Client: The target is the chaperone modulator CbpM from Burkholderiales: MSQPPTDRPVGILVEEQIELSIDELGRACRCSGDWIVTLVREGVLEPADLHGGEWRFGGSALKRARRATRLLRDLELDVTGLALALDLLDRIDTLQQRLAELEHRGLPPPS

The starting binder is a nanobody, numbered sequentially along its chain: QVQLQESGGGLVQPGGSLRLSCAASGSIFSINWMGWYRQAPGKQREQVATIIDEDLTRYADSVKGRFTISRDNAKNTVYLQMNSLKPEDTAVYYCNANLDIGIFSSETSWGQGTQVTVSS

Here is the predicted structure of the unmutated complex.
């Protein structure tokens, strides 16, 4: 991974710069808005914000919803299994990020 | 292991146009979004434009109507057409992408930046 040498984007999460309505998220995931509402009510997705009483979704929700759609298509999961699988995938992403950070700190064999 | 390569920056007079390109290469399973950010000297990096899907785009208020983001999915390339350029648009423009690099992993990547200078 290569970053600009002088500009680390401190405090900027690109996922937080994306703002989608329910309908926009559904289109981006090729699913209905009703399905998005179901995912929120079952705790699979969390809206990033409310805007005038309407849910708004960020980039993290977009990634999670797309992963959810793939998992349902590829695996016959109920909503509880889907939520577990997504939580495990989030944990894997976090661990992979931490491992990459340790490798950049110069672990002896791979430096 | 995804690399983003920007091109198309340069020096242009006010009112002129430039087209930026950013090609993503490497092991890419799918693209969640691509976009452009910019940073002027002494200022924070700000969003310019993001494309999530062919008809799902977002623009900063300061560039609406002047800039157009588009994407060529076959080439994993995003473009920023910049028209009616103003001195206030002077900045380093960075390509950004969030990509799936496998079924279970994703990556946020940044390009190295391309300078756009608008001066008379």
């Amino acid at each position: 991974m290569s970053q600009p040498p002088t500009d680390r984007p401190v405090g900027i999460l690109v996922e937080e710069q994306i703002e989608l309505s329910i309908d926009e998220l559904g289109r981006a995931c090729r699913c209905s808005g009703d399905w998005i509402v179901t995912l929120v009510r079952e705790g699979v997705l969390e809206p990033a914000d409310l805007h005038g009483g309407e849910w708004r979704f960020g980039g993290s929700a977009l990634k999670r919803a797309r992963r959810a759609t793939r998992l349902l298509r590829d695996l016959e999961l109920d909503v509880t299994g889907l939520a577990l699988a997504l939580d495990l995938l989030d944990r894997i992403d976090t661990l992979q990020q931490r491992l990459a950070e340790l490798e950049h700190r110069g672990l002896p064999p791979p430096s | 292991q995804v690399q983003l390569q920007e091109s198309g920056g340069g020096l242009v007079q006010p009112g002129g146009s430039l087209r930026l390109s950013c090609a993503a290469s490497g092991s890419i399973f799918s693209i969640n979004w691509m976009g452009w950010y910019r940073q002027a000297p002494g200022k924070q990096r700000e969003q310019v434009a993001t494309i999530i899907d062919e008809d799902l785009t977002r623009y900063a208020d300061s560039v609406k109507g002047r800039f157009t983001i588009s994407r060529d999915n076959a080439k994993n390339t995003v473009y920023l057409q910049m028209n009616s350029l103003k001195p206030e648009d002077t900045a380093v423009y960075y390509c950004n992408a969030n990509l799936d690099i496998g079924i279970f992993s994703s990556e946020t990547s940044w390009g190295q930046g391309t300078q756009v200078t608008v001066s008379s």

Where do they meet?

Consultant: On a mostly helical surface. Binder W33 lies against target V14, E15, I18, G59, L62 and K63. CDR2 covers target L20 and E24, while CDR1 and CDR3 reach the basic R66, R67 and R70. Every structure and outcome here is computed, not measured. Changes are always in the binder, and the residues they touch are the target's. Each mutant is built on the best design so far, the baseline, and compared with it.

Client: Binder R58 hydrogen-bonds to the E19 backbone and salt-bridges to E24. D53 grazes R27 and A28, and N98 grazes E15 and K63. Can D53->R + R58->L + N98->T be regarded as beneficial?

Consultant: No, it is predicted to be very detrimental, with no reliable pose. Leucine cannot make either polar bond of R58, and R53 may be repelled by target R27.

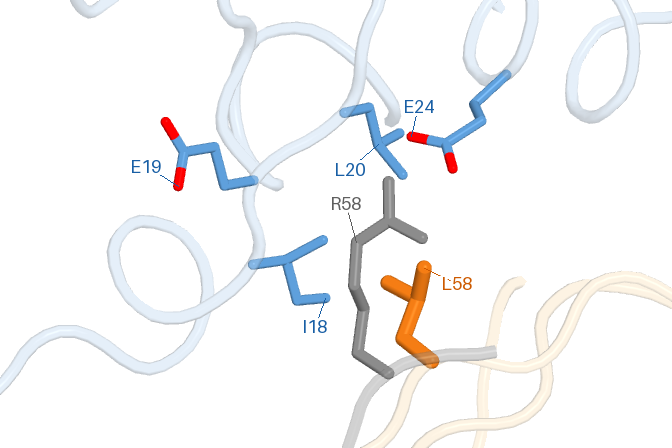
R58->L near target E19 and E24, with the old side chain gray, the new one orange and target residues blue. These views use one predicted model apiece and draw its polar contacts as dashes; the text counts only contacts that most of the models share.

Client: Binder L56 rests on L20 and E24, R58 holds E19 and E24, and T50 has no lasting contact. Is T50->L + L56->F + R58->I likely to harm binding?

Consultant: Yes, likely very harmful. No dependable complex emerges. Position 58 again loses its positive charge beside an acidic partner, though the other changes may contribute.

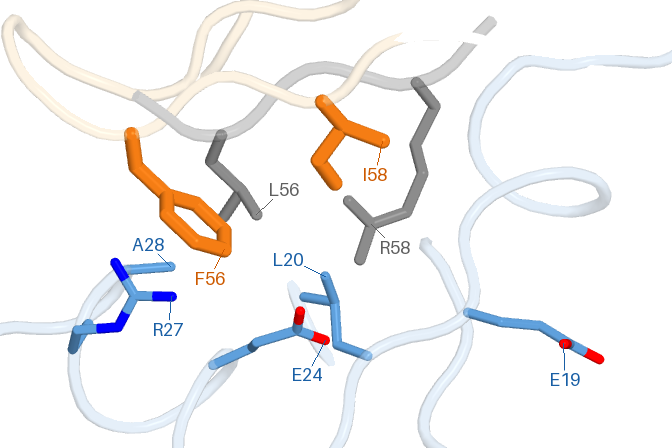
L56->F + R58->I near target E19, L20 and E24.

Client: Binder D100 salt-bridges to R70, and L56 covers L20 and E24. True or false: with L56->D + D100->Y, predicted binding falls below the baseline.

Consultant: True, far below, and the placement is uncertain. Aspartate would put a negative charge beside target E24, while tyrosine gives up the charge pairing with R70.

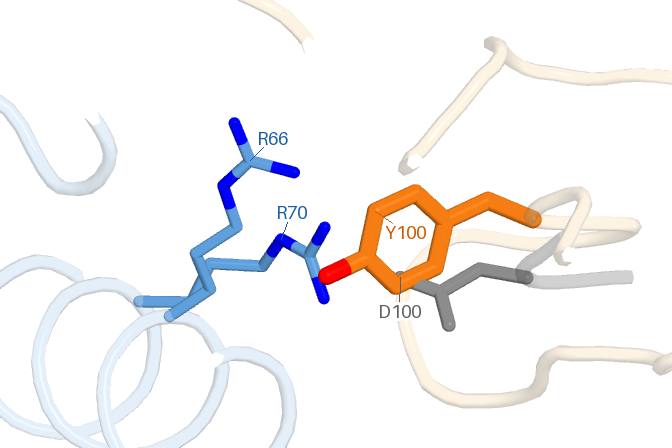
D100->Y near target R66 and R70, with the mutant laid onto the earlier pose.

Client: Binder N32 leans on K63 and makes a backbone hydrogen bond with R66. S106 skims K63, R67 and D93. With N32->R + S106->T, does the binder become less sticky?

Consultant: Yes, much less in the prediction, which finds no settled pose. Arginine plausibly suits this already positive patch poorly.

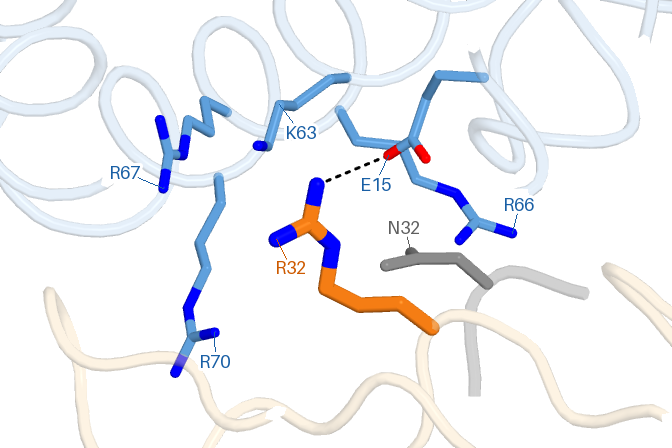
N32->R near target K63, R66 and R67.

Client: W33 has its broad footprint around V14, I18 and L62, and D100 pairs with R70. After W33->Y + D100->Q, how well does it bind?

Consultant: Probably far less well, with no trustworthy pose. The smaller ring may cover less of that hydrophobic surface, and neutral glutamine cannot form a salt bridge.

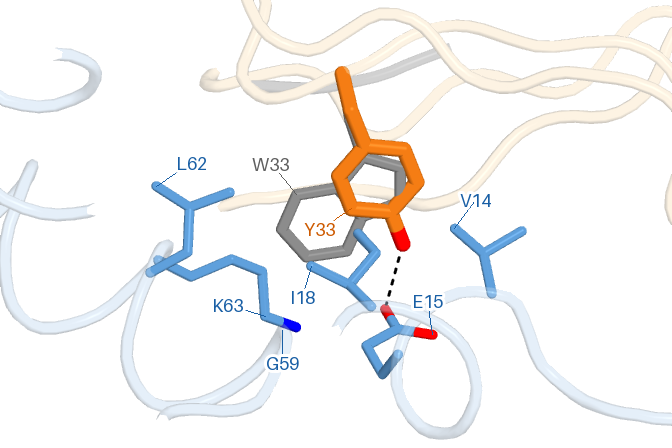
W33->Y near target V14, I18, L62 and K63.

Client: Binder F29 lies against R70, and I52 against L20. Is F29->M + I52->Q better, worse or the same?

Consultant: Much worse, by prediction, and the binder finds no clear position. A polar amide may be a poor partner for target L20, but its effect is not isolated.

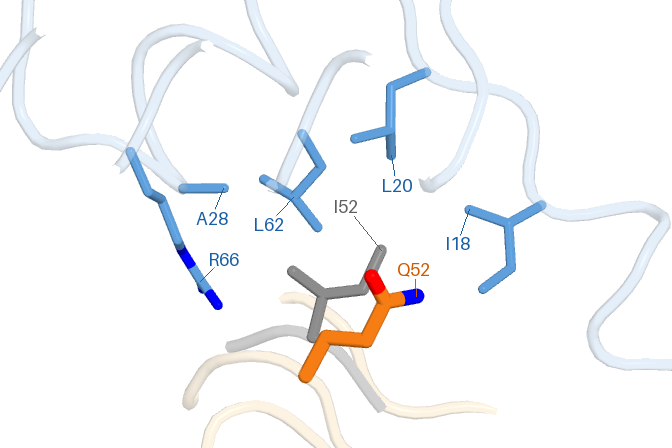
I52->Q near target I18, L20 and L62.

Client: F29 touches R70, and N32 touches K63 and R66. Can F29->L + N32->R be considered beneficial?

Consultant: No, it is modelled as strongly detrimental, without a credible pose. Both mutants carrying R32 lose heavily, which fits charge repulsion without proving it.

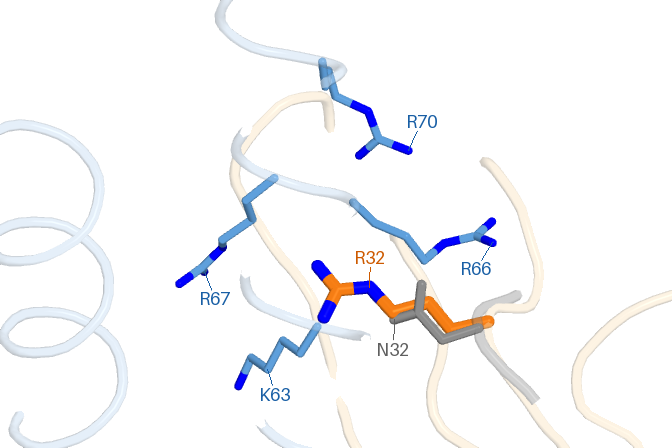
N32->R near target K63, R66, R67 and R70.

Client: Binder S30 only brushes R70, I31 brushes R66, and S106 brushes K63, R67 and D93. Is S30->N + I31->L + S106->T likely to be harmful?

Consultant: Yes, likely harmful. N30 lightly touches R66 and R70, L31 still skims R66, and T106 reaches only K63. Binder N32 stops packing against K63, so these peripheral changes may disturb a useful neighbor.

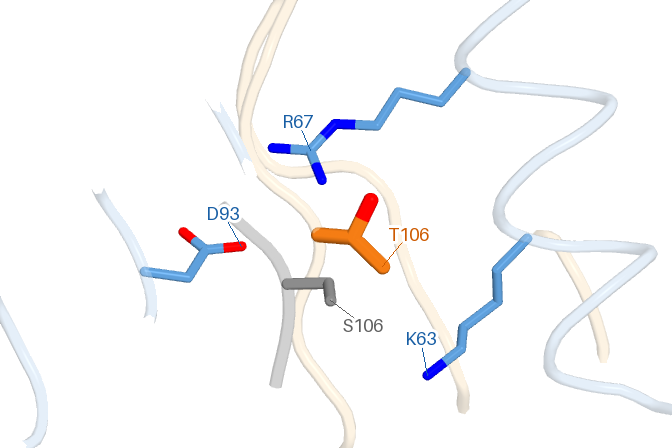
S106->T near target K63, R67 and D93.

Client: Binder I52 contacts L20, R58 holds E19 and E24, and N96 sits against V14. True or false: with I52->L + R58->K + N96->R, predicted binding weakens.

Consultant: True, it is expected to bind less well, and no firm pose appears. Lysine keeps the charge, so a bulky arginine beside target V14 or the reshaped side chain at 52 seems likelier to be responsible.

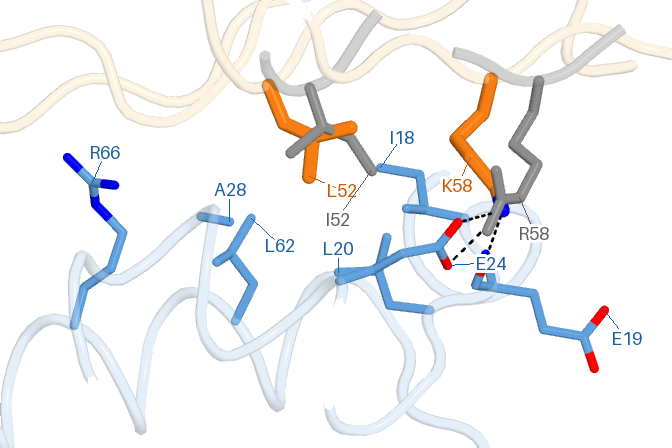
I52->L + R58->K near target E19, L20 and E24.

Client: Binder F104 rests on L89 and has a backbone hydrogen bond with R67. S105 grazes R67, D93 and Q96. Does F104->L + S105->G make it less sticky?

Consultant: No, it is predicted to be about equally sticky. L104 only skims R67, D93 and Q96, and G105 skims R67 and D93. The ring's contacts appear dispensable.

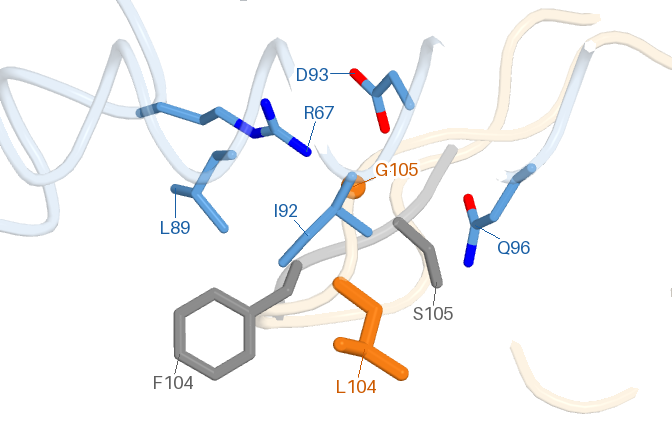
F104->L + S105->G near target R67, L89, D93 and Q96.

Client: D100 pairs with target R70. After D100->E alone, how well does it bind?

Consultant: Probably better than before. E100 salt-bridges to R67 instead, and binder D53 gains a salt bridge to R66. One extra methylene presumably lets the same charge reach a better-placed partner. This mutant becomes the baseline.

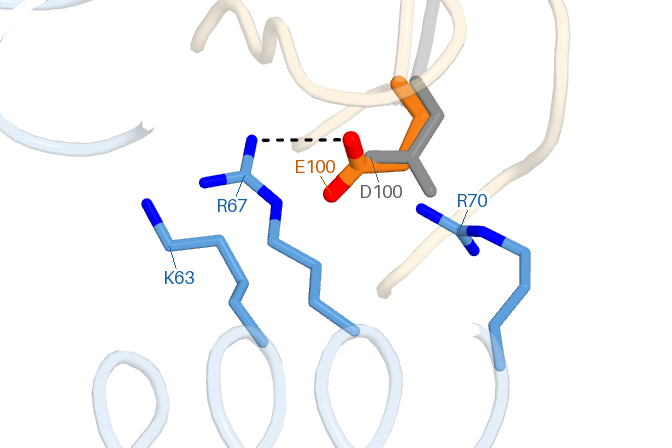
D100->E near target K63, R67 and R70.

Client: Binder I31 brushes R66, N32 contacts K63 and hydrogen-bonds to R66, and W33 covers the patch around V14 and L62. Is I31->E + N32->Q + W33->I better, worse or the same?

Consultant: The prediction is far worse. The pose shifts: E31 bonds with R66 and R70, Q32 has no stable contact, and I33 reaches only L62 and R66. Binder D53 switches from R66 to R27, and framework Y37 and W110 lose Q17 and V14. The new contacts apparently cannot replace the original packing.

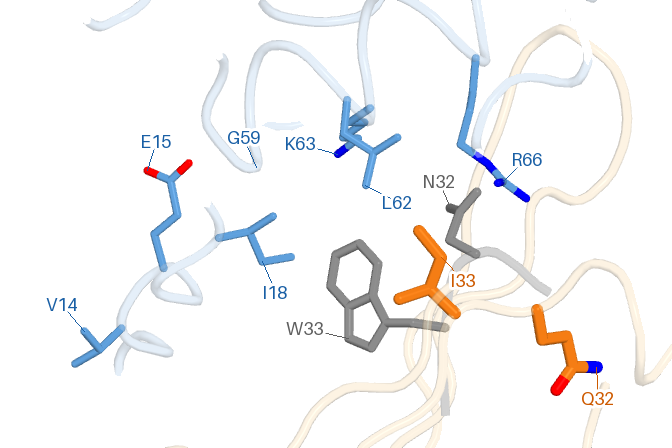
W33->I + N32->Q near target V14, L62, K63 and R66.

Client: N32 and W33 have those same baseline contacts, and F104 lies on L71 and L89. Can N32->W + W33->L + F104->R be regarded as beneficial?

Consultant: No, it is computed to be very detrimental, leaving no convincing pose. Moving the tryptophan one position probably fails to restore its footprint, and R104 brings charge to a leucine surface.

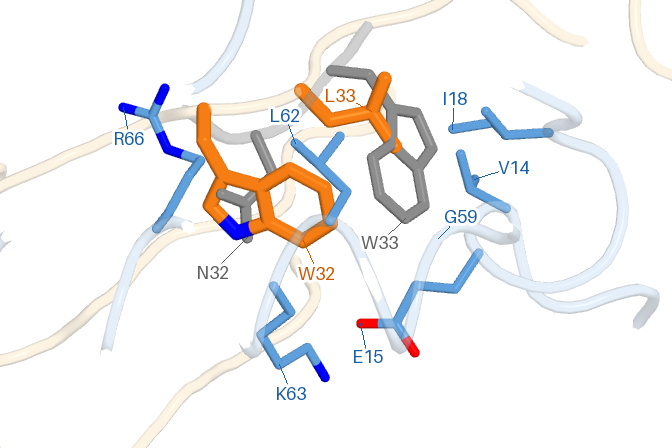
W33->L + N32->W near target V14, I18, L62 and K63.

Client: R58 bonds with the E19 backbone and E24, while binder T108 barely reaches E15. Is R58->K + T108->N likely to be harmful?

Consultant: No, likely beneficial, and both changes join the baseline. K58 keeps both bonds, suggesting that lysine supplies the charge this spot needs, and N108 lightly touches V14. These contacts do not explain the gain or assign it to either change.

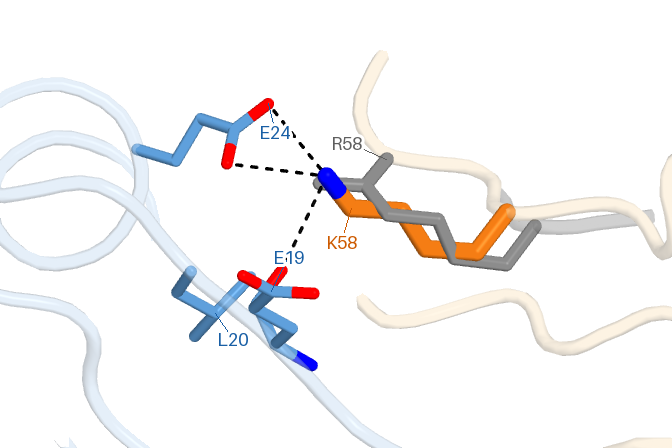
R58->K near target E19, L20 and E24.

Client: Binder D53 now pairs with R66, N32 contacts K63 and R66, and W33 keeps its broad footprint. True or false: with N32->Q + W33->V + D53->Y, predicted binding drops.

Consultant: True, it drops, and the binder shifts. Q32 lies on L62, V33 on V14, E15 and I18, and Y53 on L62 and R66. Binder E54 gains a salt bridge to target R30, but E100 loses its bridge to R67. Valine seems too small to span the tryptophan's patch.

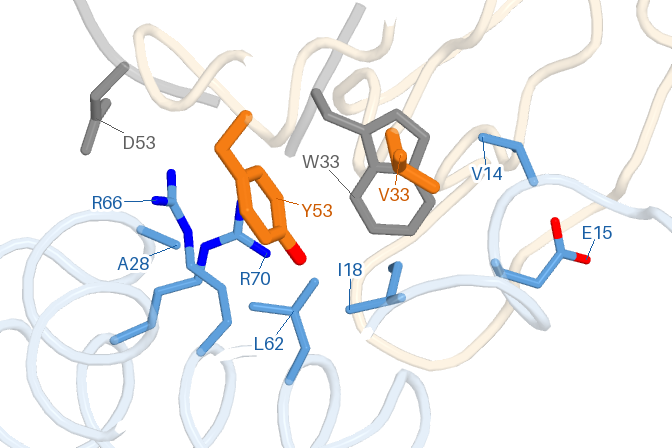
W33->V + D53->Y near target V14, I18, L62 and R66.

Client: Binder F29 touches R70, K58 holds E19 and E24, and E100 pairs with R67. With F29->E + K58->Y + E100->D, does it become less sticky?

Consultant: Yes, far less in the model, with no reliable pose. Tyrosine removes the charge facing target E24, and aspartate undoes a predicted gain. Both may matter.

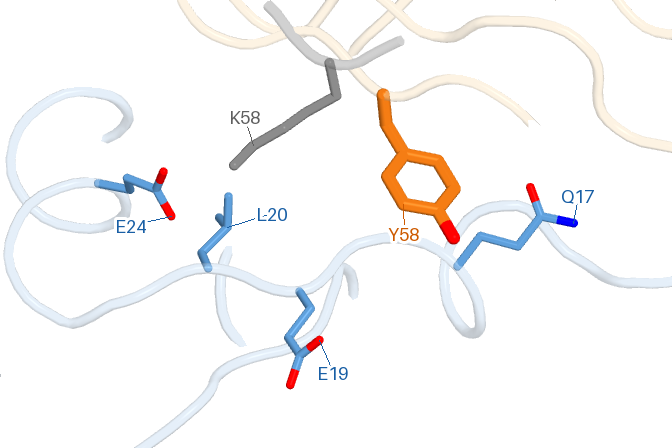
K58->Y near target Q17, E19 and E24.

Client: I31 grazes R66, and F104 rests on R67, L71 and L89. After I31->A + F104->A, how well does it bind?

Consultant: Probably about as well, so the baseline stays. A31 still grazes R66, A104 keeps L89, and binder F29 loses R70. Again, the ring at 104 seems unnecessary.

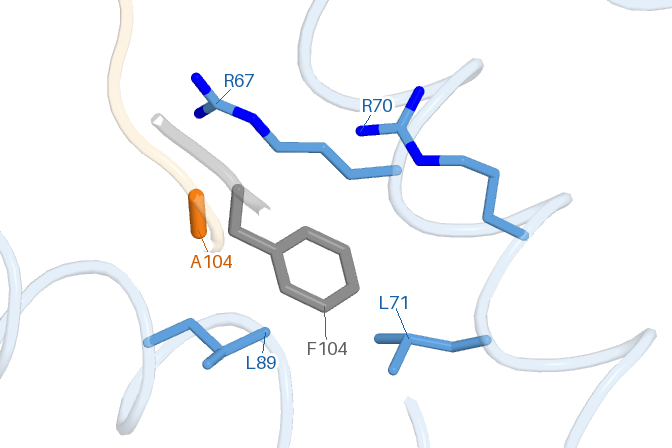
F104->A near target R67, L71 and L89.

Client: F29 lies on R70, F104 on R67, L71 and L89, and I101 has no persistent contact. Is F29->S + I101->V + F104->A better, worse or the same?

Consultant: Better, as predicted, so all three are carried forward. S29 and V101 make no steady contact, while A104 sits against L89 and I92. Binder S106 gains a hydrogen bond to K63, and N108 packs against V14 and hydrogen-bonds to E15. Smaller side chains may let CDR3 settle closer, though F104->A brought no gain alongside I31->A.

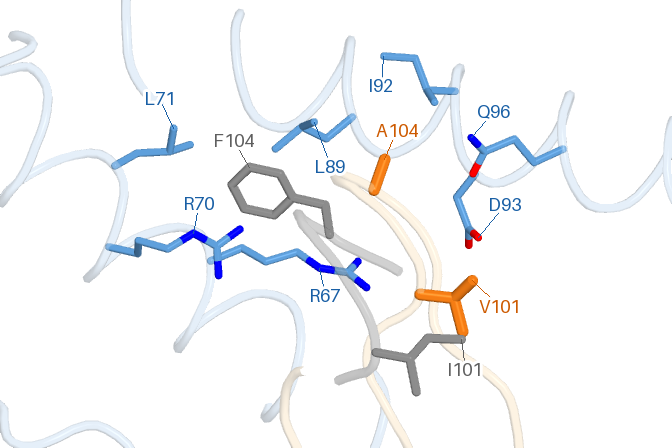
F104->A + I101->V near target R67, L71, L89 and I92.

Client: W33 spans its usual patch, I52 contacts L20 and L62, and A104 contacts L89 and I92. Can W33->H + I52->Q + A104->W be regarded as beneficial?

Consultant: No, it is expected to be highly detrimental, and the pose is unresolved. Two hydrophobic contacts turn more polar, which probably weakens packing, and W104 may crowd the loop.

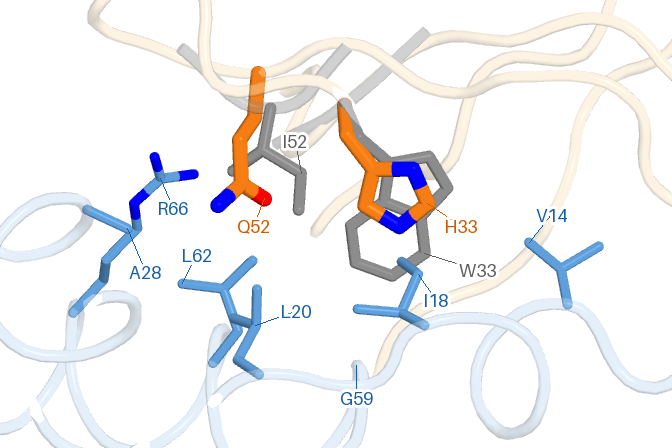
W33->H + I52->Q near target V14, I18, L20 and L62, with the mutant laid onto the earlier pose.

Client: Which design is best overall?

Consultant: The one carrying F29->S + R58->K + D100->E + I101->V + F104->A + T108->N. Its predicted binding is far better than at the start, with moderate confidence in the interface.

Its sequence is: QVQLQESGGGLVQPGGSLRLSCAASGSISSINWMGWYRQAPGKQREQVATIIDEDLTKYADSVKGRFTISRDNAKNTVYLQMNSLKPEDTAVYYCNANLEVGIASSENSWGQGTQVTVSS

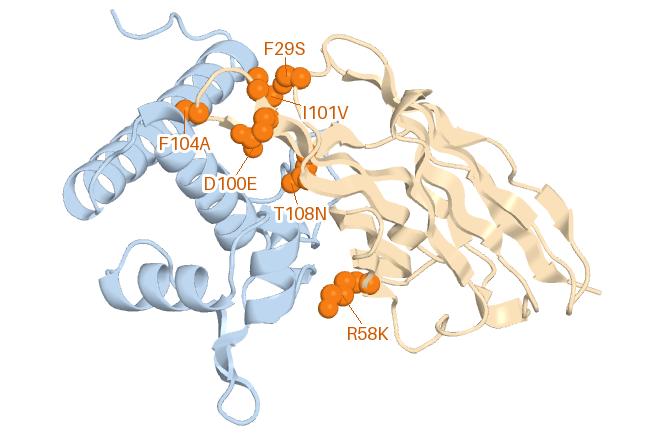
The whole final complex, with the target pale blue, the binder pale orange and side chains that differ from the start as orange spheres.

Client: So what does this target want from a binder?

Consultant: The predictions favor a hydrophobic center flanked by matched charges. Binder W33 spans target V14, I18 and L62, I52 and L56 cover L20, and framework Y37 and W110 rest on I12 and V14. Position 58 suits lysine or arginine, facing target E24 and the E19 backbone. Position 100 suits glutamate, facing R67, the only gain traced to a single change. Alanine is enough at 104 beside target L89 and I92, while small polar residues in the binder, N32, S105, S106 and N108, supply hydrogen bonds.

The predictions argue against shrinking W33, making 52 or 56 polar, removing the charge at 58 or 100, and placing arginine at 32 beside the target's basic patch. Those warnings all come from combined changes, so each is an inference.